# Interface preferences of a nanobody designed against a Shewanella DUF4406 protein

The starting design is a 123-residue nanobody (VHH) modelled against a DUF4406 domain-containing protein from Shewanella, where it sits across a helix, a short strand and the adjoining loops. All structures and effects on binding described here are computed rather than measured.

Target sequence: MITTYIAGPISGNVEANKQAFFKAAEQLAETGRVVLHSAGLPFGLTEPQYMDICYAMIRACNEIVMLPGWRRSAGATAEYYYAKKIGIKIVFVPTGIDIERGMSLVS

Starting nanobody: EVQLVESGGGLVQPGGSLRLSCAASGFTFSLYFMSWVRQAPGKGLEWVATILHDSSFADYVDSVQGRFTISRDNAKKSLYLQMNSLRAEDTAVYYCAREDPSQDPDELSIDKRGQGTLVTVSS

Folding the sequences together gives this model.
């Protein structure tokens, strides 16, 4: 069973960023994956609280998908290095292709 | 002292190709994400491409996707940009740039860049 964490930016254009998470999650779930992500977490937590929760989700997965723009997010960048250090499979979605096409390359 | 020196620019016809090089010194090249950015006459900086420190992923702006290839050689401390199927809108000064991961997520993450190399695409 493939369990996938989705990493990417949320701050900045919050609504557009969250929609990218939701769309990617939908596409990955259609492949039979169990999908975790942080786009639904409540506003108002501290950075350490968010990272603690997100790192726990990453440890529960065997795959991480890096959405476009992740290099501009300190949180997503930290998650990339964490996943790399603990040996989680890393898949990158190129900038400028739609999420549906990007997710088809993950499989 | 961090130094980035671009080369390989020139005049080329539409549909032509050029290969840009960047020689890096003064820092541990293999630890940094590296980018190409460009500035067309009278315009601001535009991000073109980025390659991760270990070459495991490269990403491009939509307008050059499929035409440009970024690569690096960590042993030679060099960054490259292969530009194929060049168009007039690719005319710009191209800069080799070192990314700064501490930048605000809504900004270009560039802390150092070179002097640039001019690419002119014209009939």
């Amino acid at each position: 069973m493939i369990t996938t964490y989705i990493a990417g930016p949320i701050s900045g254009n919050v609504e557009a960023n969250k929609q990218a998470f939701f769309k990617a999650a939908e596409q990955l779930a259609e492949t039979g994956r169990v999908v975790l992500h942080s786009a639904g977490l409540p506003f108002g937590l501290t950075e350490p609280q968010y990272m603690d929760i997100c790192y726990a989700m990453i440890r529960a997965c065997n795959e991480i998908v890096m959405l476009p723009g992740w290099r501009r997010s300190a949180g997503a960048t930290a998650e990339y290095y964490y996943a790399k250090k603990i040996g989680i499979k890393i898949v990158f979605v190129p900038t400028g292709i739609d999420i549906e096409r990007g997710m088809s390359l993950v499989s | 002292e961090v130094q980035l020196v671009e080369s390989g620019g020139g005049l080329v016809q539409p549909g032509g190709s050029l290969r840009l090089s960047c020689a890096a010194s003064g820092f541990t090249f293999s630890l940094y994400f590296m980018s190409w950015v460009r500035q067309a006459p009278g315009k601001g900086l535009e991000w073109v491409a980025t390659i991760l420190h270990d070459s495991s992923f490269a990403d491009y702006v939509d307008s050059v996707q499929g035409r440009f290839t970024i690569s690096r050689d960590n042993a030679k401390k060099s960054l490259y940009l292969q530009m194929n199927s060049l168009r007039a809108e690719d005319t710009a000064v191209y800069y080799c740039a070192r990314e700064d991961p501490s930048q605000d997520p809504d900004e270009l993450s560039i802390d150092k860049r070179g002097q640039g190399t001019l690419v002119t695409v014209s009939s």

Numbering runs sequentially along each chain and follows no antibody scheme. In CDR1, Phe33 rests against target Trp70 and Arg71. In CDR2, Thr50 hydrogen-bonds to target Arg71, Leu52 lies against target Trp70, Tyr80 and Phe92, Asp54 forms a salt bridge with target Lys84, Phe57 meets target Phe92, and Asp59 engages target Pro94 and Thr95. Framework Asp62 touches target Gly96. In CDR3, Glu99 forms a salt bridge with target Arg71, and Pro105 leans on target Arg72.

Each variant is made from, and compared with, the current lead, meaning the best design up to that point.

## Target Arg71 and the neighbouring aromatic patch

Variant 1, E99D, likely loses on binding to the starting design by a wide margin. Binder Glu99 pairs with target Arg71, whereas the aspartate variant cannot be placed reliably on the target. The charge is conserved but the side chain is one methylene shorter, which suggests that reach matters for this salt bridge.

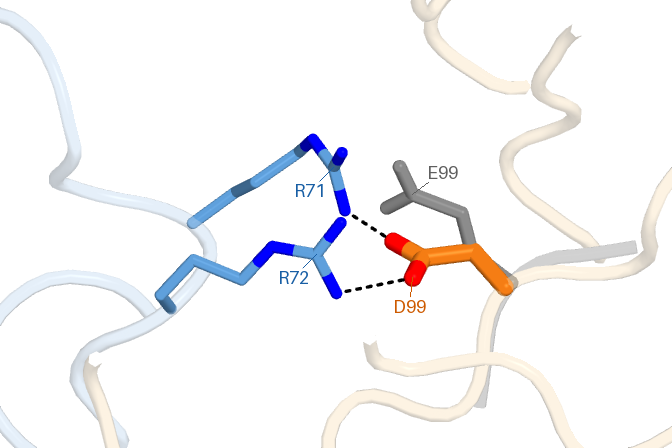
E99D beside target Arg71 and Arg72, with the old side chain in gray, the new one in orange and target residues in blue. Throughout, dashed lines are the polar contacts of just the one model drawn; a bond that most other predictions lack is treated as absent in the text.

In variant 2, the predicted affinity conferred by F33V, S56L and F57V trails far behind that of the current lead. The valines remove rings that cover target Trp70, Arg71 and Phe92, while leucine replaces a serine that only grazes target Tyr80 and Phe92. No dependable binding mode emerges. Lost aromatic surface is a plausible cause, although the changes are not separated.

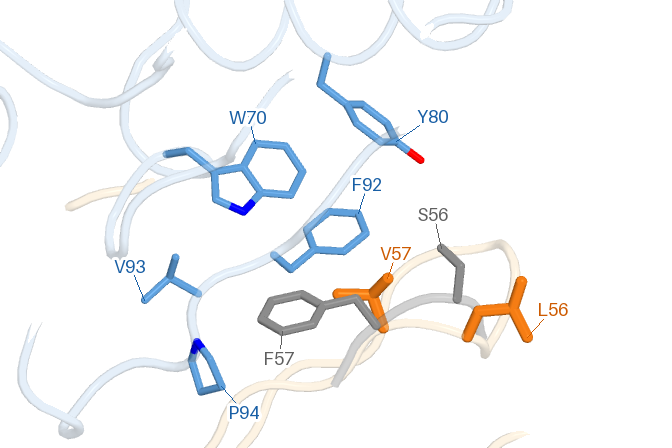
F57V and S56L, overlaid on the earlier design's pose, near target Trp70, Tyr80 and Phe92.

After L52Y, P105E and S109N, the interface of variant 3 is predicted to be much less stable. In the lead, Leu52 fits among target Trp70, Tyr80 and Phe92, while Pro105 contacts target Arg72 and Ser109 brushes it. Tyrosine may crowd the aromatic patch, but the variant's position is uncertain and either CDR3 change could contribute.

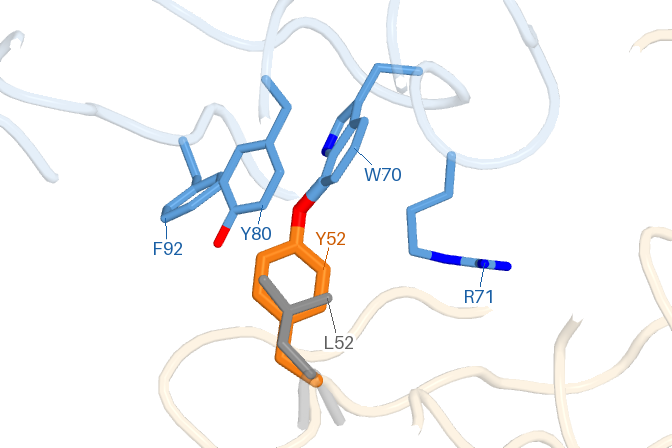
L52Y among target Trp70, Arg71, Tyr80 and Phe92.

Against the current lead, F57M (variant 4) is expected to lose heavily on binding. Binder Phe57 lies against target Phe92, and with methionine the complex has no well-defined arrangement. Hydrophobicity alone seems insufficient here, perhaps because a flexible chain cannot reproduce the flat face of a ring.

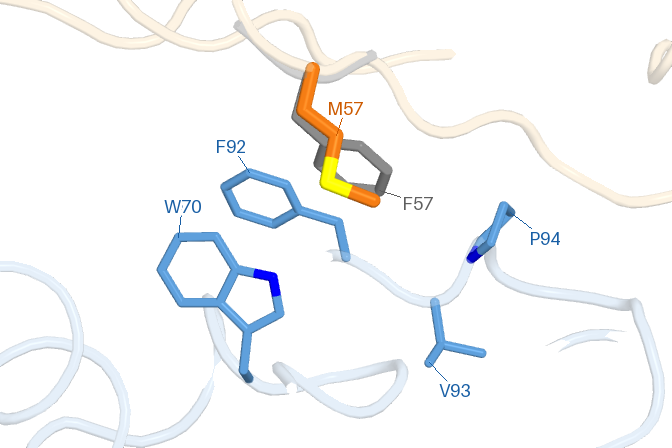
F57M, overlaid on the earlier design's pose, with target Trp70, Phe92, Val93 and Pro94.

The computed affinity with T50Q (variant 5) falls far below that of the current lead. Binder Thr50 both touches and hydrogen-bonds to target Arg71, but the variant yields no trustworthy placement. Glutamine can also form hydrogen bonds, so its greater length is the more probable difficulty.

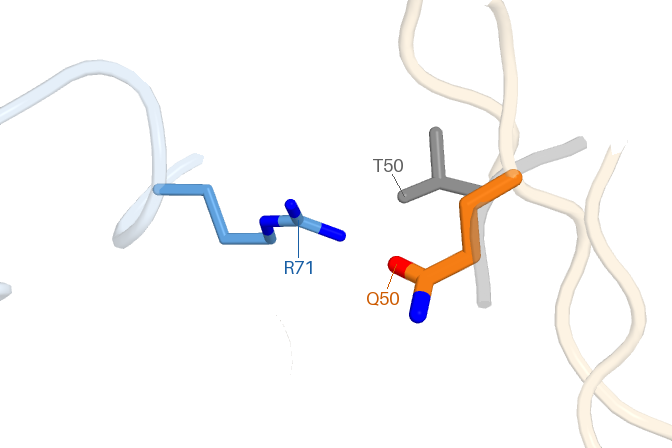
T50Q next to target Arg71.

## The helix face at target Tyr80 and Lys84

Variant 6 combines H53Y, F57R and D106T, and its modelled interface is much less stable. In the lead, His53 skims target Tyr80, Tyr81 and Lys84, Asp106 skims target Gly12, and Phe57 sits on target Phe92. The new contacts cannot be assigned with confidence. A charged arginine would plausibly suit the aromatic patch poorly, but its effect is not isolated.

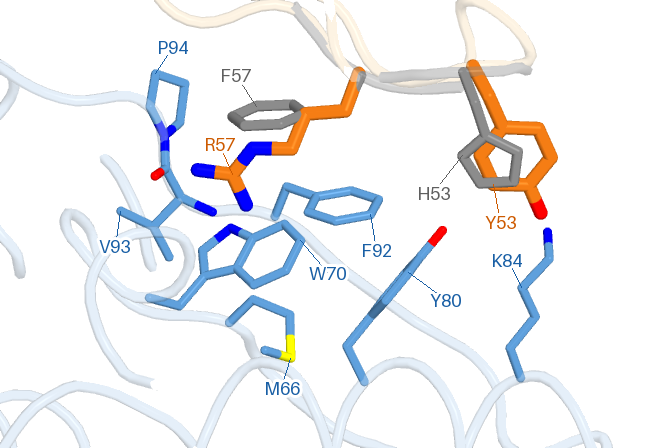
H53Y and F57R, overlaid on the earlier design's pose, near target Trp70, Tyr80, Lys84 and Phe92.

Against the current lead, H53E (variant 7) is predicted to win on binding by a wide margin. Where histidine makes only glancing contact, binder Glu53 lies against target Tyr80, hydrogen-bonds to it and forms a salt bridge with target Lys84. Binder Phe33 also gains contact with target Tyr80. A carboxylate appears well matched to this face, since it can accept a hydrogen bond from tyrosine while pairing with lysine. H53E is carried forward.

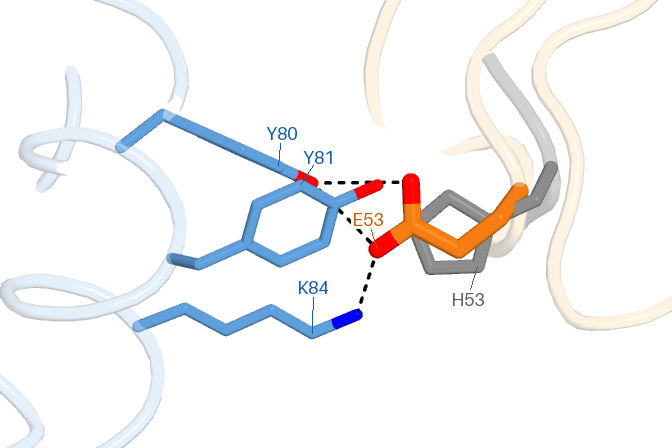
H53E facing target Tyr80, Tyr81 and Lys84.

## The target loop from Trp70 to the start of the helix

In variant 8, the predicted affinity conferred by Q103D exceeds that of the current lead. Binder Gln103 hardly reaches target Arg72 and Ala74, whereas Asp103 settles against Ala74 and hydrogen-bonds to its backbone. Backbone NH groups at the start of a helix often lack partners, which may explain why a short acidic side chain suits this site. Q103D joins H53E in the lead.

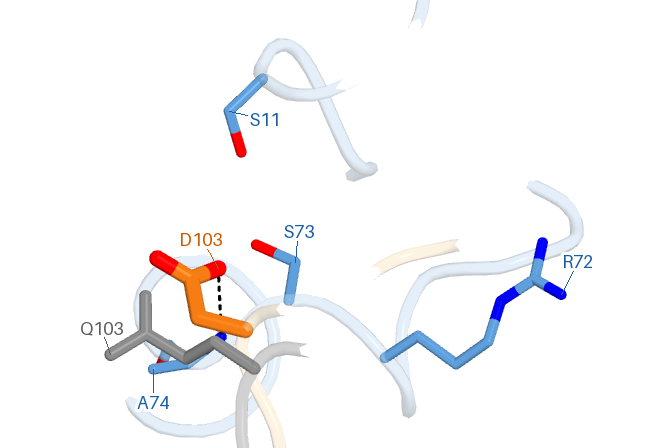
Q103D with target Ser11, Arg72, Ser73 and Ala74.

The interface after F33G (variant 9) is expected to be far less stable. In the current lead, Phe33 spans target Trp70, Arg71, Tyr80 and Tyr81, linking the loop to the helix. Glycine removes the whole side chain, probably leaving a central cavity, and no convincing complex is obtained.

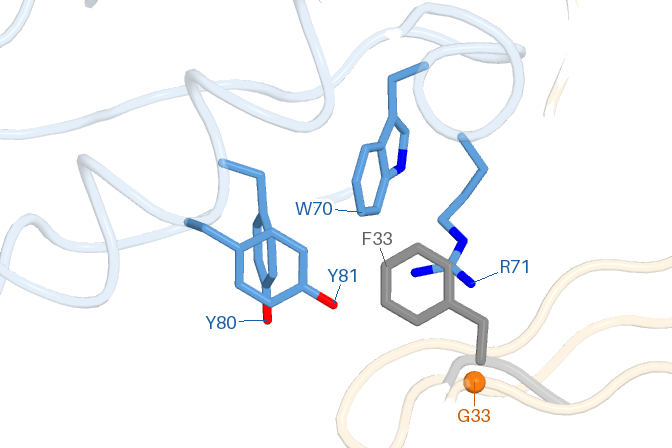
F33G among target Trp70, Arg71, Tyr80 and Tyr81.

Variant 10, with D54S, S102Q and P105Q, is predicted to lose on binding to the current lead. Binder Ser54 gives up the salt bridge to target Lys84, and position 102 stays in marginal contact. Binder Gln105 keeps the backbone hydrogen bond that Pro105 now makes to target Arg72, but not its contact with target Gly12. Binder Leu108 gains contact with target Arg71, while Asp103 loses its bond to target Ala74. The lost polar interactions plausibly outweigh the gain.

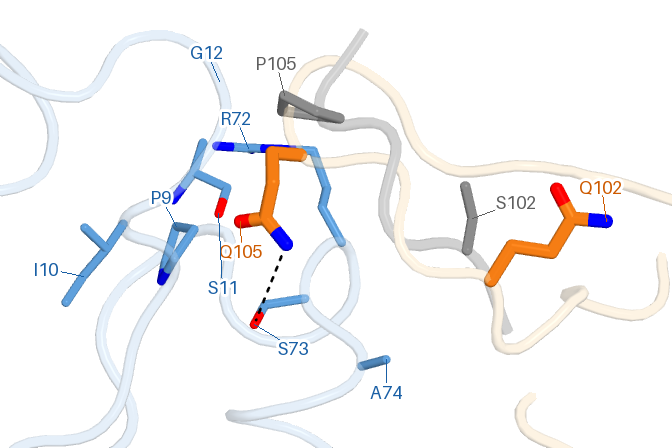
P105Q and S102Q near target Gly12, Arg72, Ser73 and Ala74.

## The target segment from Phe92 to Gly96

The modelled affinity with F57G (variant 11) trails that of the current lead by a large margin. Binder Phe57 covers target Phe92 and Pro94 in the lead, and without it the nanobody finds no reliable orientation. As with methionine, the result points to a need for the ring.

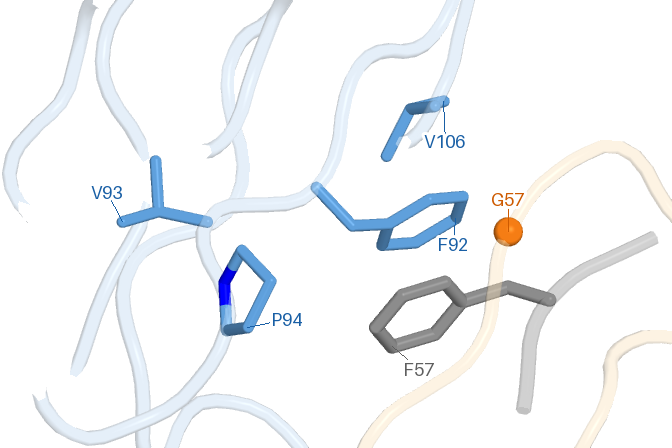
F57G opposite target Phe92, Val93, Pro94 and Val106.

After D59A (variant 12), the computed interface is much less stable. Binder Asp59 touches target Pro94 and Thr95 and hydrogen-bonds to both the backbone and side chain of the threonine. The alanine variant has no settled placement, and since its methyl group cannot make these bonds, they probably anchor this edge of the site.

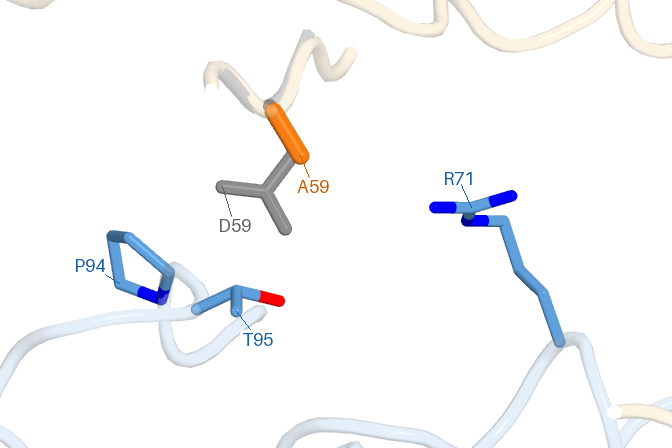
D59A, overlaid on the earlier design's pose, with target Arg71, Pro94 and Thr95.

Against the current lead, the combination of L52M, S102D and P105W (variant 13) is expected to lose heavily on binding. Binder Met52 retains leucine's contacts with target Trp70 and Phe92 but not Tyr80, and Glu53 no longer lies against that tyrosine. Binder Asp102 has no persistent partner. Binder Trp105 rests on target Arg72 without proline's backbone bond or its contact with target Gly12, and the bond from Asp103 to target Ala74 disappears. New interactions of binder Tyr60 and Asp62 with target Gly96 apparently do not compensate for these scattered losses.

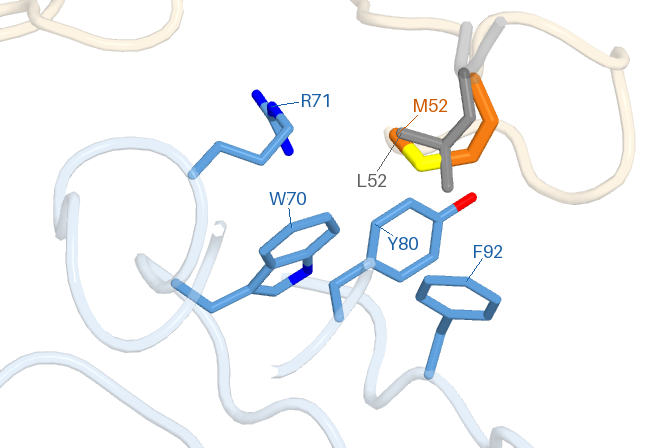
L52M among target Trp70, Arg71, Tyr80 and Phe92.

The predicted affinity conferred by F57W (variant 14) trails that of the current lead. Binder Trp57 keeps the contact with target Phe92 but loses that with Pro94, while binder Pro101 gains one with target Thr77. The penalty is milder than for methionine or glycine, suggesting that an aromatic ring preserves the arrangement and that phenylalanine has the better shape.

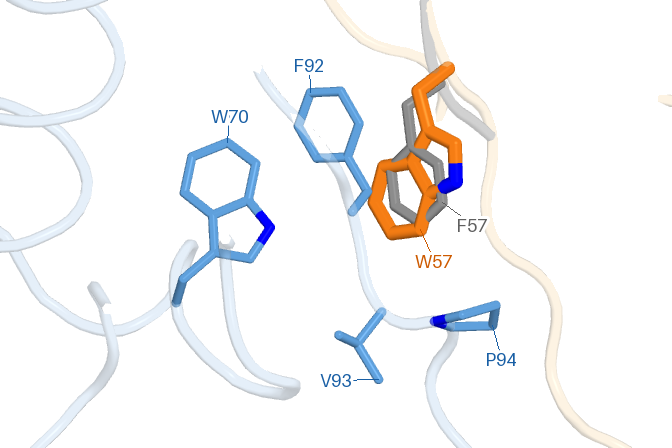
F57W beside target Trp70, Phe92, Val93 and Pro94.

## CDR3 and the target's arginine pair

With T50Y, D104Q and P105Y, the interface of variant 15 is predicted to be far less stable. Binder position 50 still contacts target Arg71, and position 104 still only brushes target Arg72. Binder Tyr105 merely skims target Ser11, Gly12 and Arg72, giving up proline's close fit and backbone bond, and Asp103 again loses its bond to target Ala74. A shifted CDR3 could explain this, although added bulk at binder position 50 may also count.

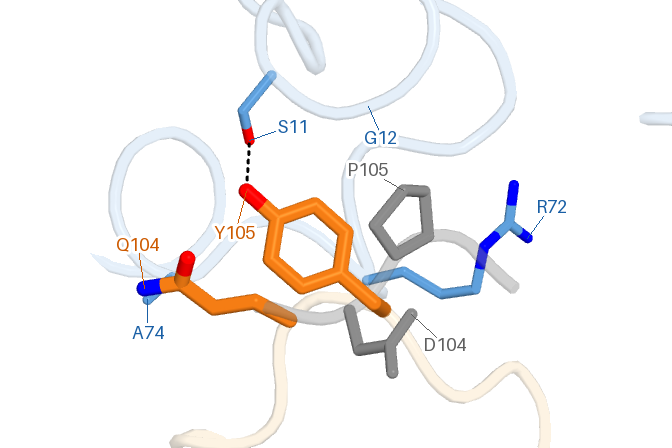
P105Y and D104Q near target Ser11, Gly12, Arg72 and Ala74.

Variant 16, D103R, is computed to lose on binding to the current lead. Binder Arg103 leaves target Ala74 to lie along target Arg71 and Arg72, hydrogen-bonding to the Arg71 backbone, while binder Pro105 loses its backbone bond to Arg72. The exchange seems a poor one, perhaps because it places a positive charge beside the target's arginines.

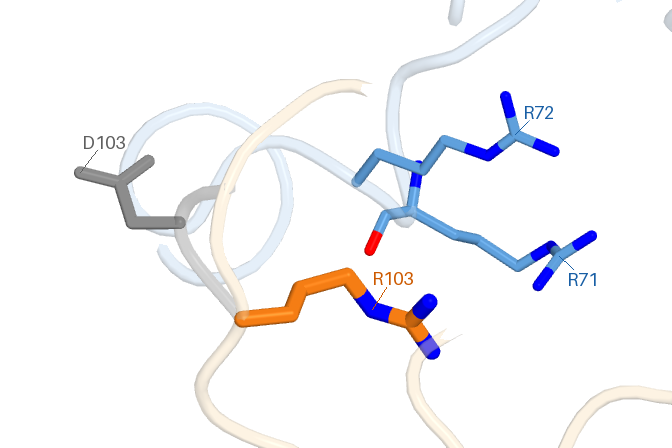
D103R with target Arg71 and Arg72, the old binder being overlaid on the new pose.

In variant 17, the predicted affinity conferred by D100Q, E107G and S109G exceeds that of the current lead. Each new residue only grazes target Arg72, as Glu107 does in the lead, where Asp100 and Ser109 have no lasting contact. These direct contacts do not explain the result. Elsewhere, binder Glu99 gains a salt bridge and Ser102 a hydrogen bond to target Arg72, and binder Pro101 meets target Thr77, although binder Pro105 loses its backbone bond. Together the changes may let CDR3 settle differently, and they are kept as a set.

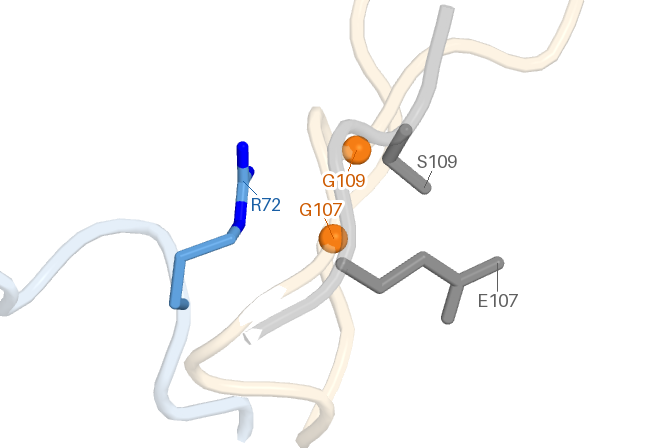
E107G and S109G beside target Arg72.

## The whole interface

The best design of the series is variant 17, which carries H53E, D100Q, Q103D, E107G and S109G. It is predicted to bind far better than the starting design, and its interface is modelled with confidence.

Final nanobody: EVQLVESGGGLVQPGGSLRLSCAASGFTFSLYFMSWVRQAPGKGLEWVATILEDSSFADYVDSVQGRFTISRDNAKKSLYLQMNSLRAEDTAVYYCAREQPSDDPDGLGIDKRGQGTLVTVSS

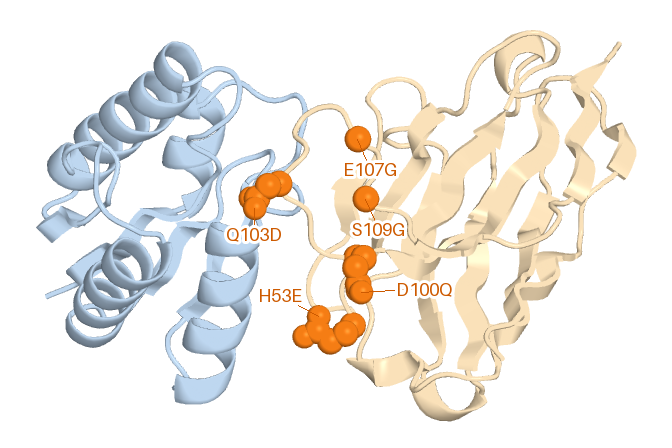
The final complex, with the target in pale blue, the binder in pale orange and side chains that differ from the start as orange spheres.

The predictions favor a closely fitted hydrophobic centre, with binder Phe33, Leu52 and Phe57 covering target Trp70, Tyr80, Tyr81, Phe92 and Pro94. Around it they favor acidic binder residues with specific partners: Glu53 and Asp54 at target Lys84, Asp59 at target Thr95, Asp103 at the backbone of target Ala74, and Glu99, with its full reach, at target Arg71 and Arg72. Small, polar Thr50 suits the space beside target Arg71. In the preferred CDR3 arrangement, Ser102 hydrogen-bonds to target Arg72, Ser73 and Ala74, and the Leu108 backbone to target Arg72.

The predictions disfavor shortening binder Glu99, lengthening Thr50, stripping the side chain from Phe33 or Asp59, replacing Phe57, or putting arginine at position 103. Every variant that replaces binder Leu52 or Pro105 also fares worse, although always alongside other changes. Negative charge appears useful where it meets a partner, since the best design drops the poorly engaged Asp100 and Glu107 and still improves in predicted binding.